Designing a nanobody against ribosomal protein uL22

The target is bacterial large ribosomal subunit protein uL22: MGAQGSGLRASLRRVHLSPQKARLVLNMVRGRQIEDAQQILQHSTKKGARLVLKLLNSAIANARERNVRGSGEIDIDRLWVTGAWADMGRPLKRYMPRAQGRASPIRKRFSHLTLVLSEK

The starting nanobody, numbered sequentially along its chain: EVQLVESGGGLVQPGGSLRLSCAASGFTINDYAMAWFRQAPGKEREFVAESVLGYPTDYGASVVGRFTMSRDDSKNTVYLQMNSLRAEDTAVYYCAADALLVVDGPGLYWGQGTLVTVSS

Predicted complex (target, then binder):
Amino acid sequence: MGAQGSGLRASLRRVHLSPQKARLVLNMVRGRQIEDAQQILQHSTKKGARLVLKLLNSAIANARERNVRGSGEIDIDRLWVTGAWADMGRPLKRYMPRAQGRASPIRKRFSHLTLVLSEK
Amino acid sequence: EVQLVESGGGLVQPGGSLRLSCAASGFTINDYAMAWFRQAPGKEREFVAESVLGYPTDYGASVVGRFTMSRDDSKNTVYLQMNSLRAEDTAVYYCAADALLVVDGPGLYWGQGTLVTVSS
Repeated sequence: MGAQGSGLRASLRRVHLSPQKARLVLNMVRGRQIEDAQQILQHSTKKGARLVLKLLNSAIANARERNVRGSGEIDIDRLWVTGAWADMGRPLKRYMPRAQGRASPIRKRFSHLTLVLSEK
Repeated sequence: EVQLVESGGGLVQPGGSLRLSCAASGFTINDYAMAWFRQAPGKEREFVAESVLGYPTDYGASVVGRFTMSRDDSKNTVYLQMNSLRAEDTAVYYCAADALLVVDGPGLYWGQGTLVTVSS
């Protein structure tokens, strides 16, 4: 495992928040150190802030667990939110190969949120 | 180990009813989008129903009004009550579990399927 470029990717699926609203929250933390990102999210009144904080904390907890297992050394103090984005979430029915999708409208209220944490 | 085990399939007359079960182990169903799909011979898998805790159940157009999906958290099991069965409902029925929070790992699991035959 390379020390530089090692990233932790975490996703929260089927979030009942539009991608536009989710991006407002994600934009606040993109490019921030994880402690700064936590503070921003904790003090935000935006609806999606709690969801993004849950996602961020889960990613950090996973990084700490990797250190305990000895499968990699991750310097938590050097972790930054290097990626943050929202996609239109799809119901499970859209994961099937060759699904046509025309008979069932896509739910525009769902988002798939992704964070990438990396050392800098 | 994550497992999904479907049961309750069998032979039934048109207009009849049948209840399928999907018992989950290795995870709690409340952390997953639980779903039913079906596959008739020579056809692609078709979405039947999806349940996410705290949200209305979503149904495929061909089964809405006839099928009802439910959950029993104490048994970590989901059910599909199939009423007013038709020959076109003949298929292998699959249970699926799609994780809502994914940090390093597969998020989607499938059961082995249970056969439902509606004999005209």

All structures and binding outcomes here are computed predictions, not measurements.

1. What do the CDR3 swaps D98E and V102S do to affinity? The binder's Asp98 forms salt bridges with target Arg13 and Arg14, and its Val102 pairs backbone to backbone with target Ser11 while resting on Arg13. Predicted affinity rises sharply, and this candidate becomes the incumbent. Glu98 keeps both bridges, and Ser102 keeps the pairing while adding a hydrogen bond to Arg13. Longer reach and a new hydroxyl may both suit this positively charged loop.

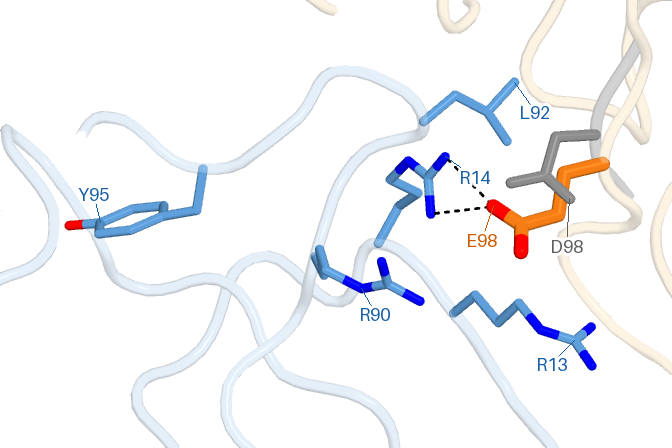
D98E near target Arg13, Arg14 and Leu92, with the old side chain gray, the new one orange and target residues blue. These views use one predicted model apiece and draw its polar contacts as dashes; the text counts only contacts that most of the models share.

2. Do V52Q and E98A damage the interface? Val52 in CDR2 only grazes target Arg14, whereas Glu98 bridges to both Arg13 and Arg14. Yes, predicted binding suffers badly, and the incumbent stays. No reliable pose emerges. Removing the acid that pairs with both arginines is the likelier cause, though Gln52 may contribute.

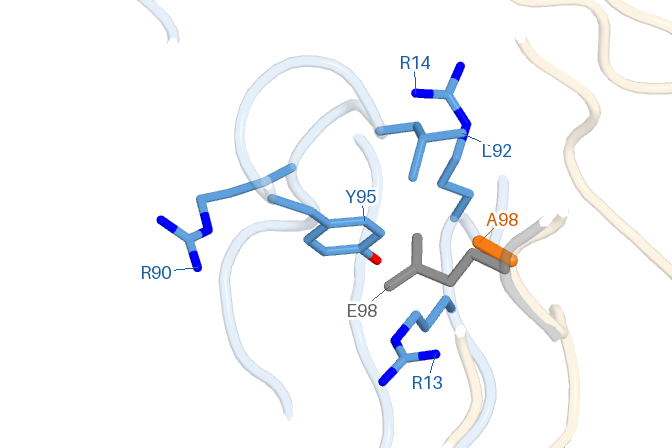
E98A beside target Arg13, Arg14 and Leu92.

3. Is it true that Y55W and L101D would impair recognition? Tyr55 in CDR2 lies against target His16, and Leu101 in CDR3 nestles among target Leu12, Lys54, Leu55 and Ser58. True, modelled recognition is severely impaired, and both swaps are dropped. The candidate cannot be placed with confidence. Burying a charge against two leucines is probably costly, and the larger tryptophan may also fit poorly.

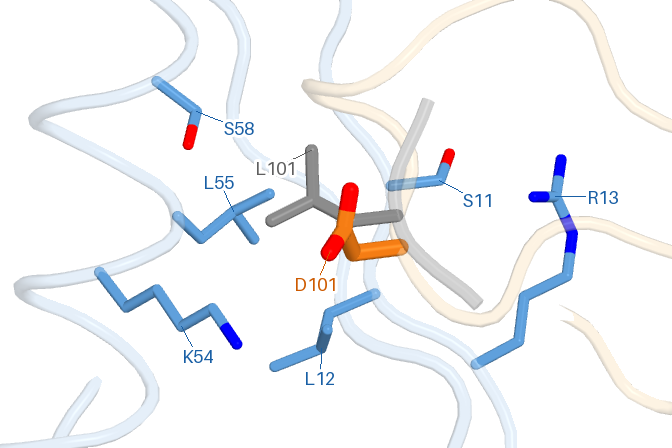
L101D laid onto the earlier design's pose, near target Leu12, Lys54, Leu55 and Ser58.

4. How do Y55F, L101I and S102V affect binding strength? Tyr55 touches target His16, Leu101 sits between target Leu12 and the helix carrying Lys54, and Ser102 hydrogen-bonds to target Arg13. Predicted strength falls steeply, so the incumbent stands. Phe55 adds target Arg14 and Phe110, but Ile101 loses Leu55 and Ser58, and Val102 cannot make the side-chain bond to Arg13. The binder's Asp104 also loses its hydrogen bonds to target Arg9. The missing polar bonds may matter most.

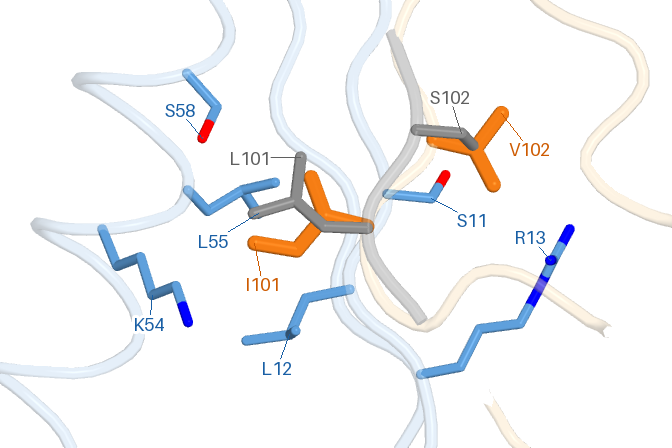
L101I and S102V among target Ser11, Leu12, Arg13 and Lys54.

5. Does a candidate with A33W and V103W outperform the incumbent? Ala33 in CDR1 brushes target Arg14 and Leu92, while Val103 in CDR3 fits against target Leu8, Ala10, Ala59 and Asn62. No, it is predicted to do far worse and is set aside. There is no dependable pose to inspect, but tryptophan is plausibly too bulky for one or both sites.

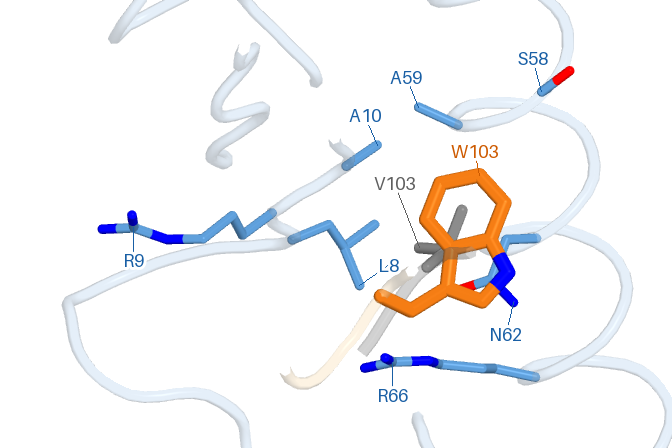
V103W near target Leu8, Ala10, Ala59 and Asn62.

6. What do L101I and G107S, both in CDR3, do to affinity? Leu101 contacts target Leu12, Lys54, Leu55 and Ser58, and Gly107 scarcely reaches target Arg13. Predicted affinity rises, making this the new incumbent. Ile101 retains only Leu12 and Lys54, while Ser107 gives Arg13 another hydrogen bond, a plausible source of the gain. Ile101 was also in candidate 4, so that loss more likely came from its companion swaps.

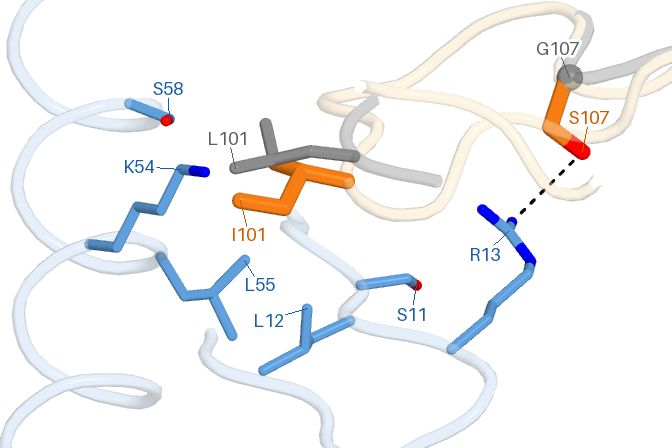
L101I and G107S, with target Leu12, Arg13 and Lys54.

7. Do the CDR3 swaps L100F and L108A harm the interface? Leu100 pairs with the backbone of target Arg13 and leans on Arg14, and Leu108 touches target Leu92. Yes, predicted binding suffers, and neither is kept. Both new residues retain those partners, but the binder's Glu98 and Ala99 lose their salt bridge and hydrogen bond to Arg13. A small rearrangement of CDR3 may be responsible.

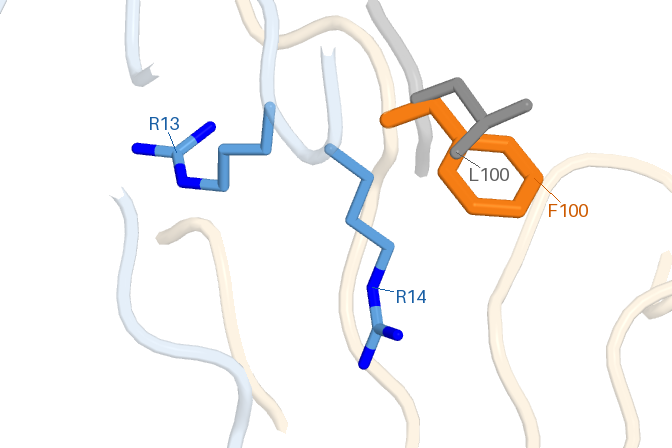
L100F beside target Arg13 and Arg14.

8. Would the reversions E98D and I101L impair recognition? Glu98 bridges to target Arg13 and Arg14, and Ile101 touches target Leu12 and Lys54. They would: modelled recognition weakens, and the incumbent remains. Leu101 regains Leu55 and Ser58, yet Asp98 bridges only to Arg14. Aspartate reached both arginines in the starting design, so the longer glutamate may simply hold the pair more dependably.

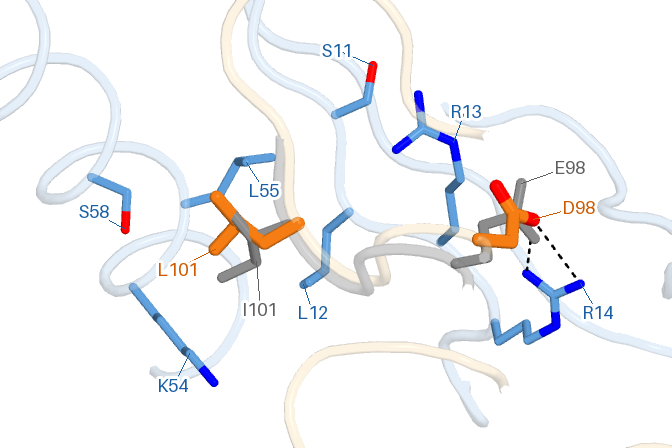
I101L and E98D, with target Leu12, Arg13, Arg14 and Leu55.

9. What is the impact of D58G, L100Y and V103I on binding strength? Asp58 in CDR2 forms salt bridges with target Lys93 and Arg107, Leu100 lies along target Arg13 and Arg14, and Val103 meets target Leu8, Ala10, Ala59 and Asn62. Predicted strength increases, and all three enter the incumbent. Tyr100 keeps the same partners, and Ile103 adds target Ser58, perhaps filling its hollow better. Gly58 gives up the bridges, but the binder's Val52 and Pro56 now rest on target Arg14 and Met96, suggesting that CDR2 settles closer. No single swap can take the credit.

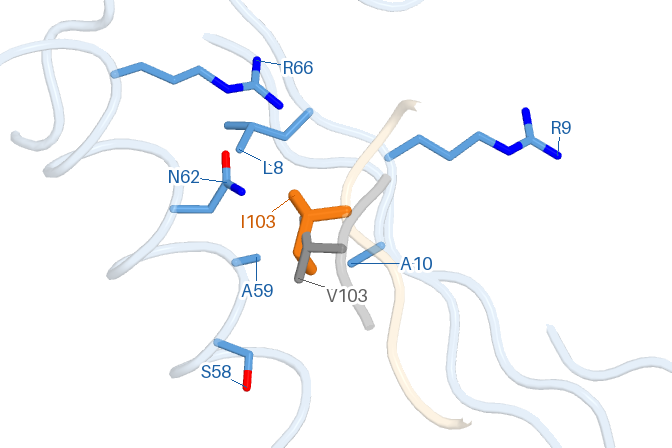
V103I among target Leu8, Ala10, Ser58, Ala59 and Asn62.

10. Do the CDR2 swaps L53K and Y55H beat the incumbent? Leu53 has no lasting target contact, while Tyr55 now lies against target His16, Lys108 and Phe110. No, the two designs are predicted to perform alike, and the incumbent is retained. Lys53 also finds no steady partner, and His55 keeps His16 and Phe110. This edge of the interface seems tolerant.

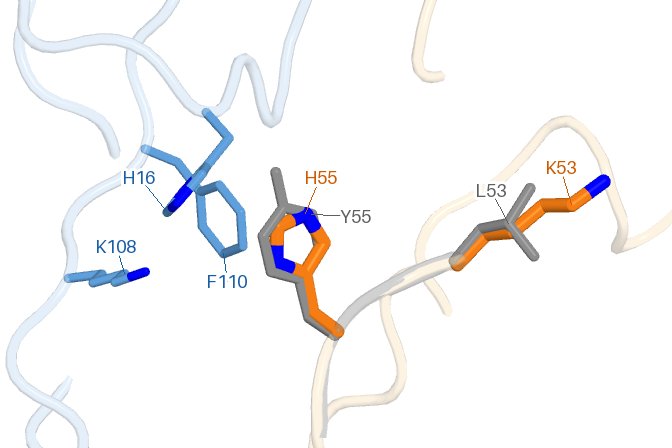
Y55H and L53K, with target His16, Lys108 and Phe110.

11. What happens to affinity with Y100P and D104E? Tyr100 pairs with the backbone of target Arg13 and covers Arg14. Asp104 in CDR3 touches target Leu8, hydrogen-bonds to the Arg9 backbone and forms a salt bridge with Arg66. Predicted affinity drops heavily, and the candidate is discarded. Pro100 keeps a backbone bond but leaves Arg14, and Glu104 touches Arg66 without the bridge. Proline may strain the loop, and the longer acid may be poorly aligned.

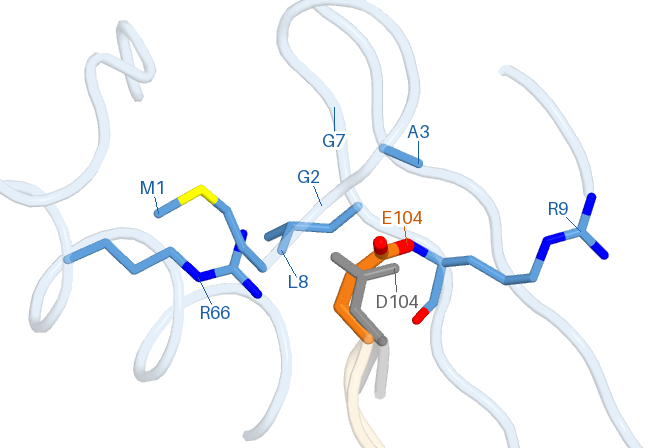
D104E near target Leu8, Arg9 and Arg66.

12. Is the interface damaged by A33Y and G58M? Ala33 makes only glancing contact with target Arg14, as does Gly58 with target Arg94, Tyr95 and Ile106. Yes, predicted binding suffers greatly, so the incumbent stays. Tyr33 hydrogen-bonds to the backbone of Arg13 and Arg14, but Met58 finds no stable partner and the pose shifts, costing framework Phe47 its contacts with target Leu92 and Arg94. Added bulk at either position may push the binder out of place.

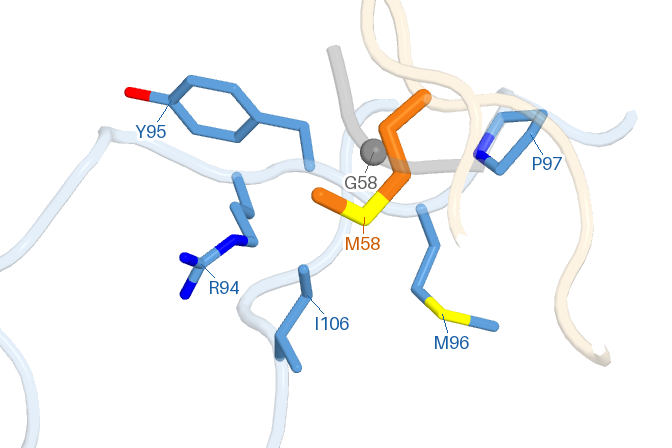
G58M near target Arg94, Tyr95 and Ile106.

13. Is it true that S102N and D104Q impair recognition? Ser102 bonds to target Ser11 and Arg13, and Asp104 to target Arg9 and Arg66. True, predicted recognition is much poorer, and neither swap survives. Backbone pairing persists, and Gln104 even adds a bond to target Gly7. However, Asn102 loses the Arg13 bond and neutral Gln104 cannot form the Arg66 salt bridge, which together probably explain the decline.

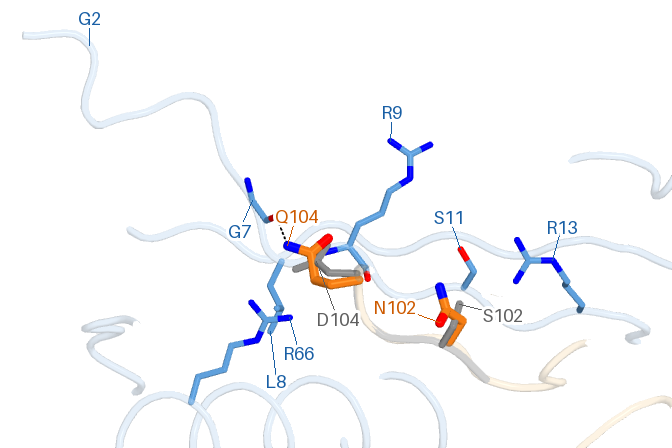
D104Q and S102N, with target Arg9, Ser11, Arg13 and Arg66.

14. How does binding strength respond to I101M and D104I? Ile101 currently touches target Leu12, Lys54 and Leu55, while Asp104 holds target Arg9 and Arg66. Computed strength decreases greatly, leaving the incumbent in place. Met101 keeps the same neighbors, but Ile104 loses the salt bridge and one hydrogen bond to Arg9. That points toward position 104, without clearing the more flexible methionine.

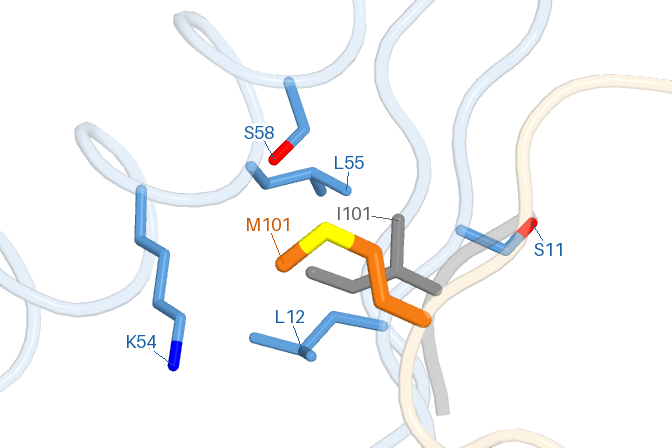
I101M among target Leu12, Lys54 and Leu55.

15. Does a candidate with Y55H, Y59F and P106Q outperform the incumbent? Tyr55 contacts target His16, Lys108 and Phe110. Tyr59 in CDR2 pairs with the backbone of target Tyr95 and touches Pro97, and Pro106 in CDR3 has no regular partner. No, predicted binding is about equal, and the swaps are not adopted. Neither His55 nor Gln106 holds a steady contact, while Phe59 keeps the pairing and moves onto target Met96. The backbone at 59 probably matters more than the hydroxyl.

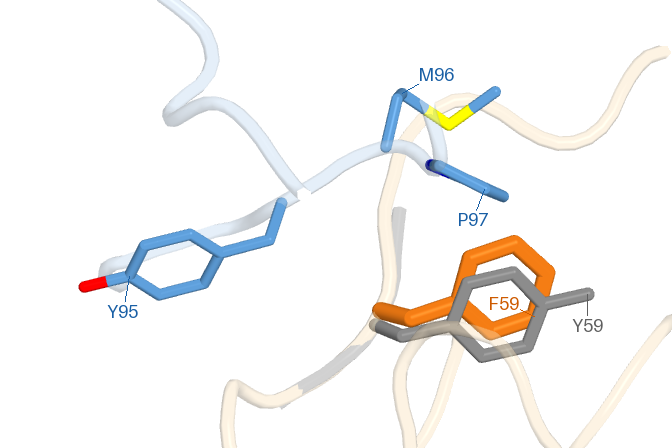
Y59F beside target Tyr95, Met96 and Pro97.

16. What do A33G, E50Q and I103V do to affinity? Ala33 skims target Arg14, Glu50 in CDR2 forms salt bridges with target Arg14 and Arg94, and Ile103 fits between the target's Leu8–Ala10 strand and Ser58–Asn62 helix. Predicted affinity falls a long way, and the incumbent holds. The pose shifts, Gly33 only brushes target Leu92, Gln50 loses both bridges, and Val103 loses Leu8 and Ser58. Valine served in earlier incumbents, so the lost charge is the leading suspect.

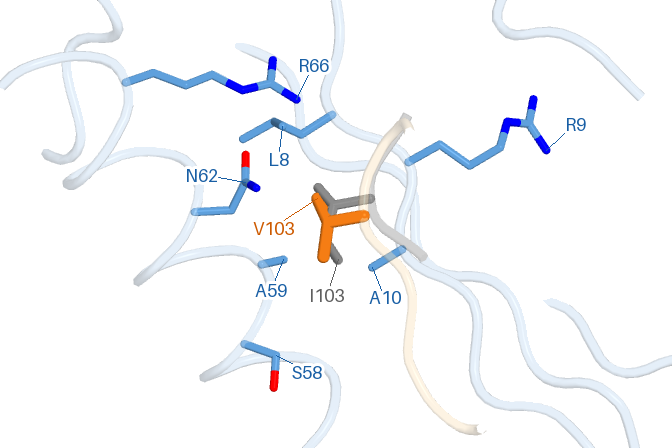
I103V near target Leu8, Ala10, Ser58 and Asn62.

17. Do Y100F and S102T hurt the interface? Tyr100 lies along target Arg13 and Arg14, and Ser102 hydrogen-bonds to target Ser11 and Arg13. Yes, predicted binding suffers, and both are dropped. The new residues preserve these contacts, so the local picture does not explain the result. Farther off, the binder's Glu50 and Phe47 lose their hold on target Arg94, which may reflect a subtle repositioning.

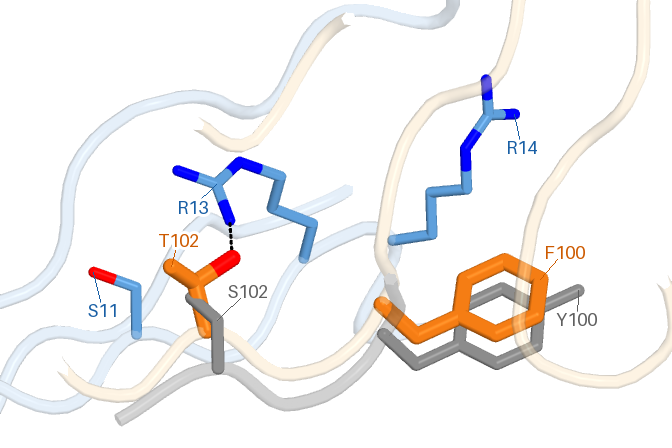
Y100F and S102T, with target Ser11, Arg13 and Arg14.

The best design overall is candidate 9, predicted to bind far better than the start, with a confidently modelled interface. It carries D58G, D98E, L100Y, L101I, V102S, V103I and G107S.

Its sequence is: EVQLVESGGGLVQPGGSLRLSCAASGFTINDYAMAWFRQAPGKEREFVAESVLGYPTGYGASVVGRFTMSRDDSKNTVYLQMNSLRAEDTAVYYCAAEAYISIDGPSLYWGQGTLVTVSS

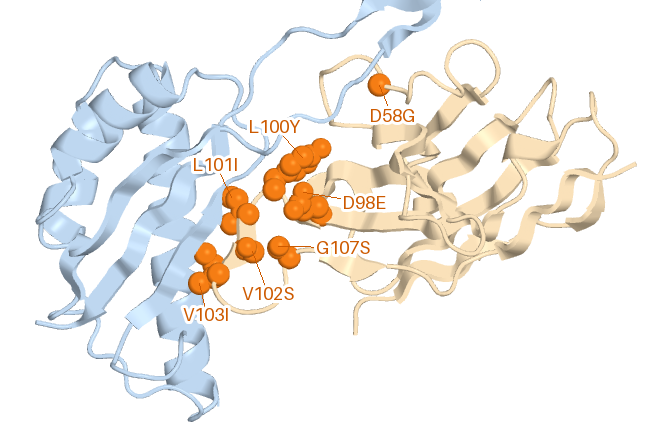
The whole final complex, with the target pale blue, the binder pale orange and the side chains that differ from the start as orange spheres.

What does this target want from a binder? The predictions favor a CDR3 that pairs its backbone with target Arg9, Ser11 and Arg13, and acids placed to meet the target's arginines: Glu98 for Arg13 and Arg14, Glu50 for Arg14 and Arg94, and Asp104 for Arg66. They also favor small hydroxyls, Ser102 and Ser107, beside target Arg13, and Tyr100 over Arg14. Medium hydrophobic side chains, Ile101 and Ile103, suit the space between the target's strand and helix. Binder position 59 adds backbone pairing with target Tyr95, while 53, 55 and 106 appear more forgiving.

The predictions argue against neutralizing those acids, lengthening Asp104, placing a charge at 101 or proline at 100, and adding much bulk at 33, 58 or 103. Because every candidate combines swaps, each of these preferences remains an inference.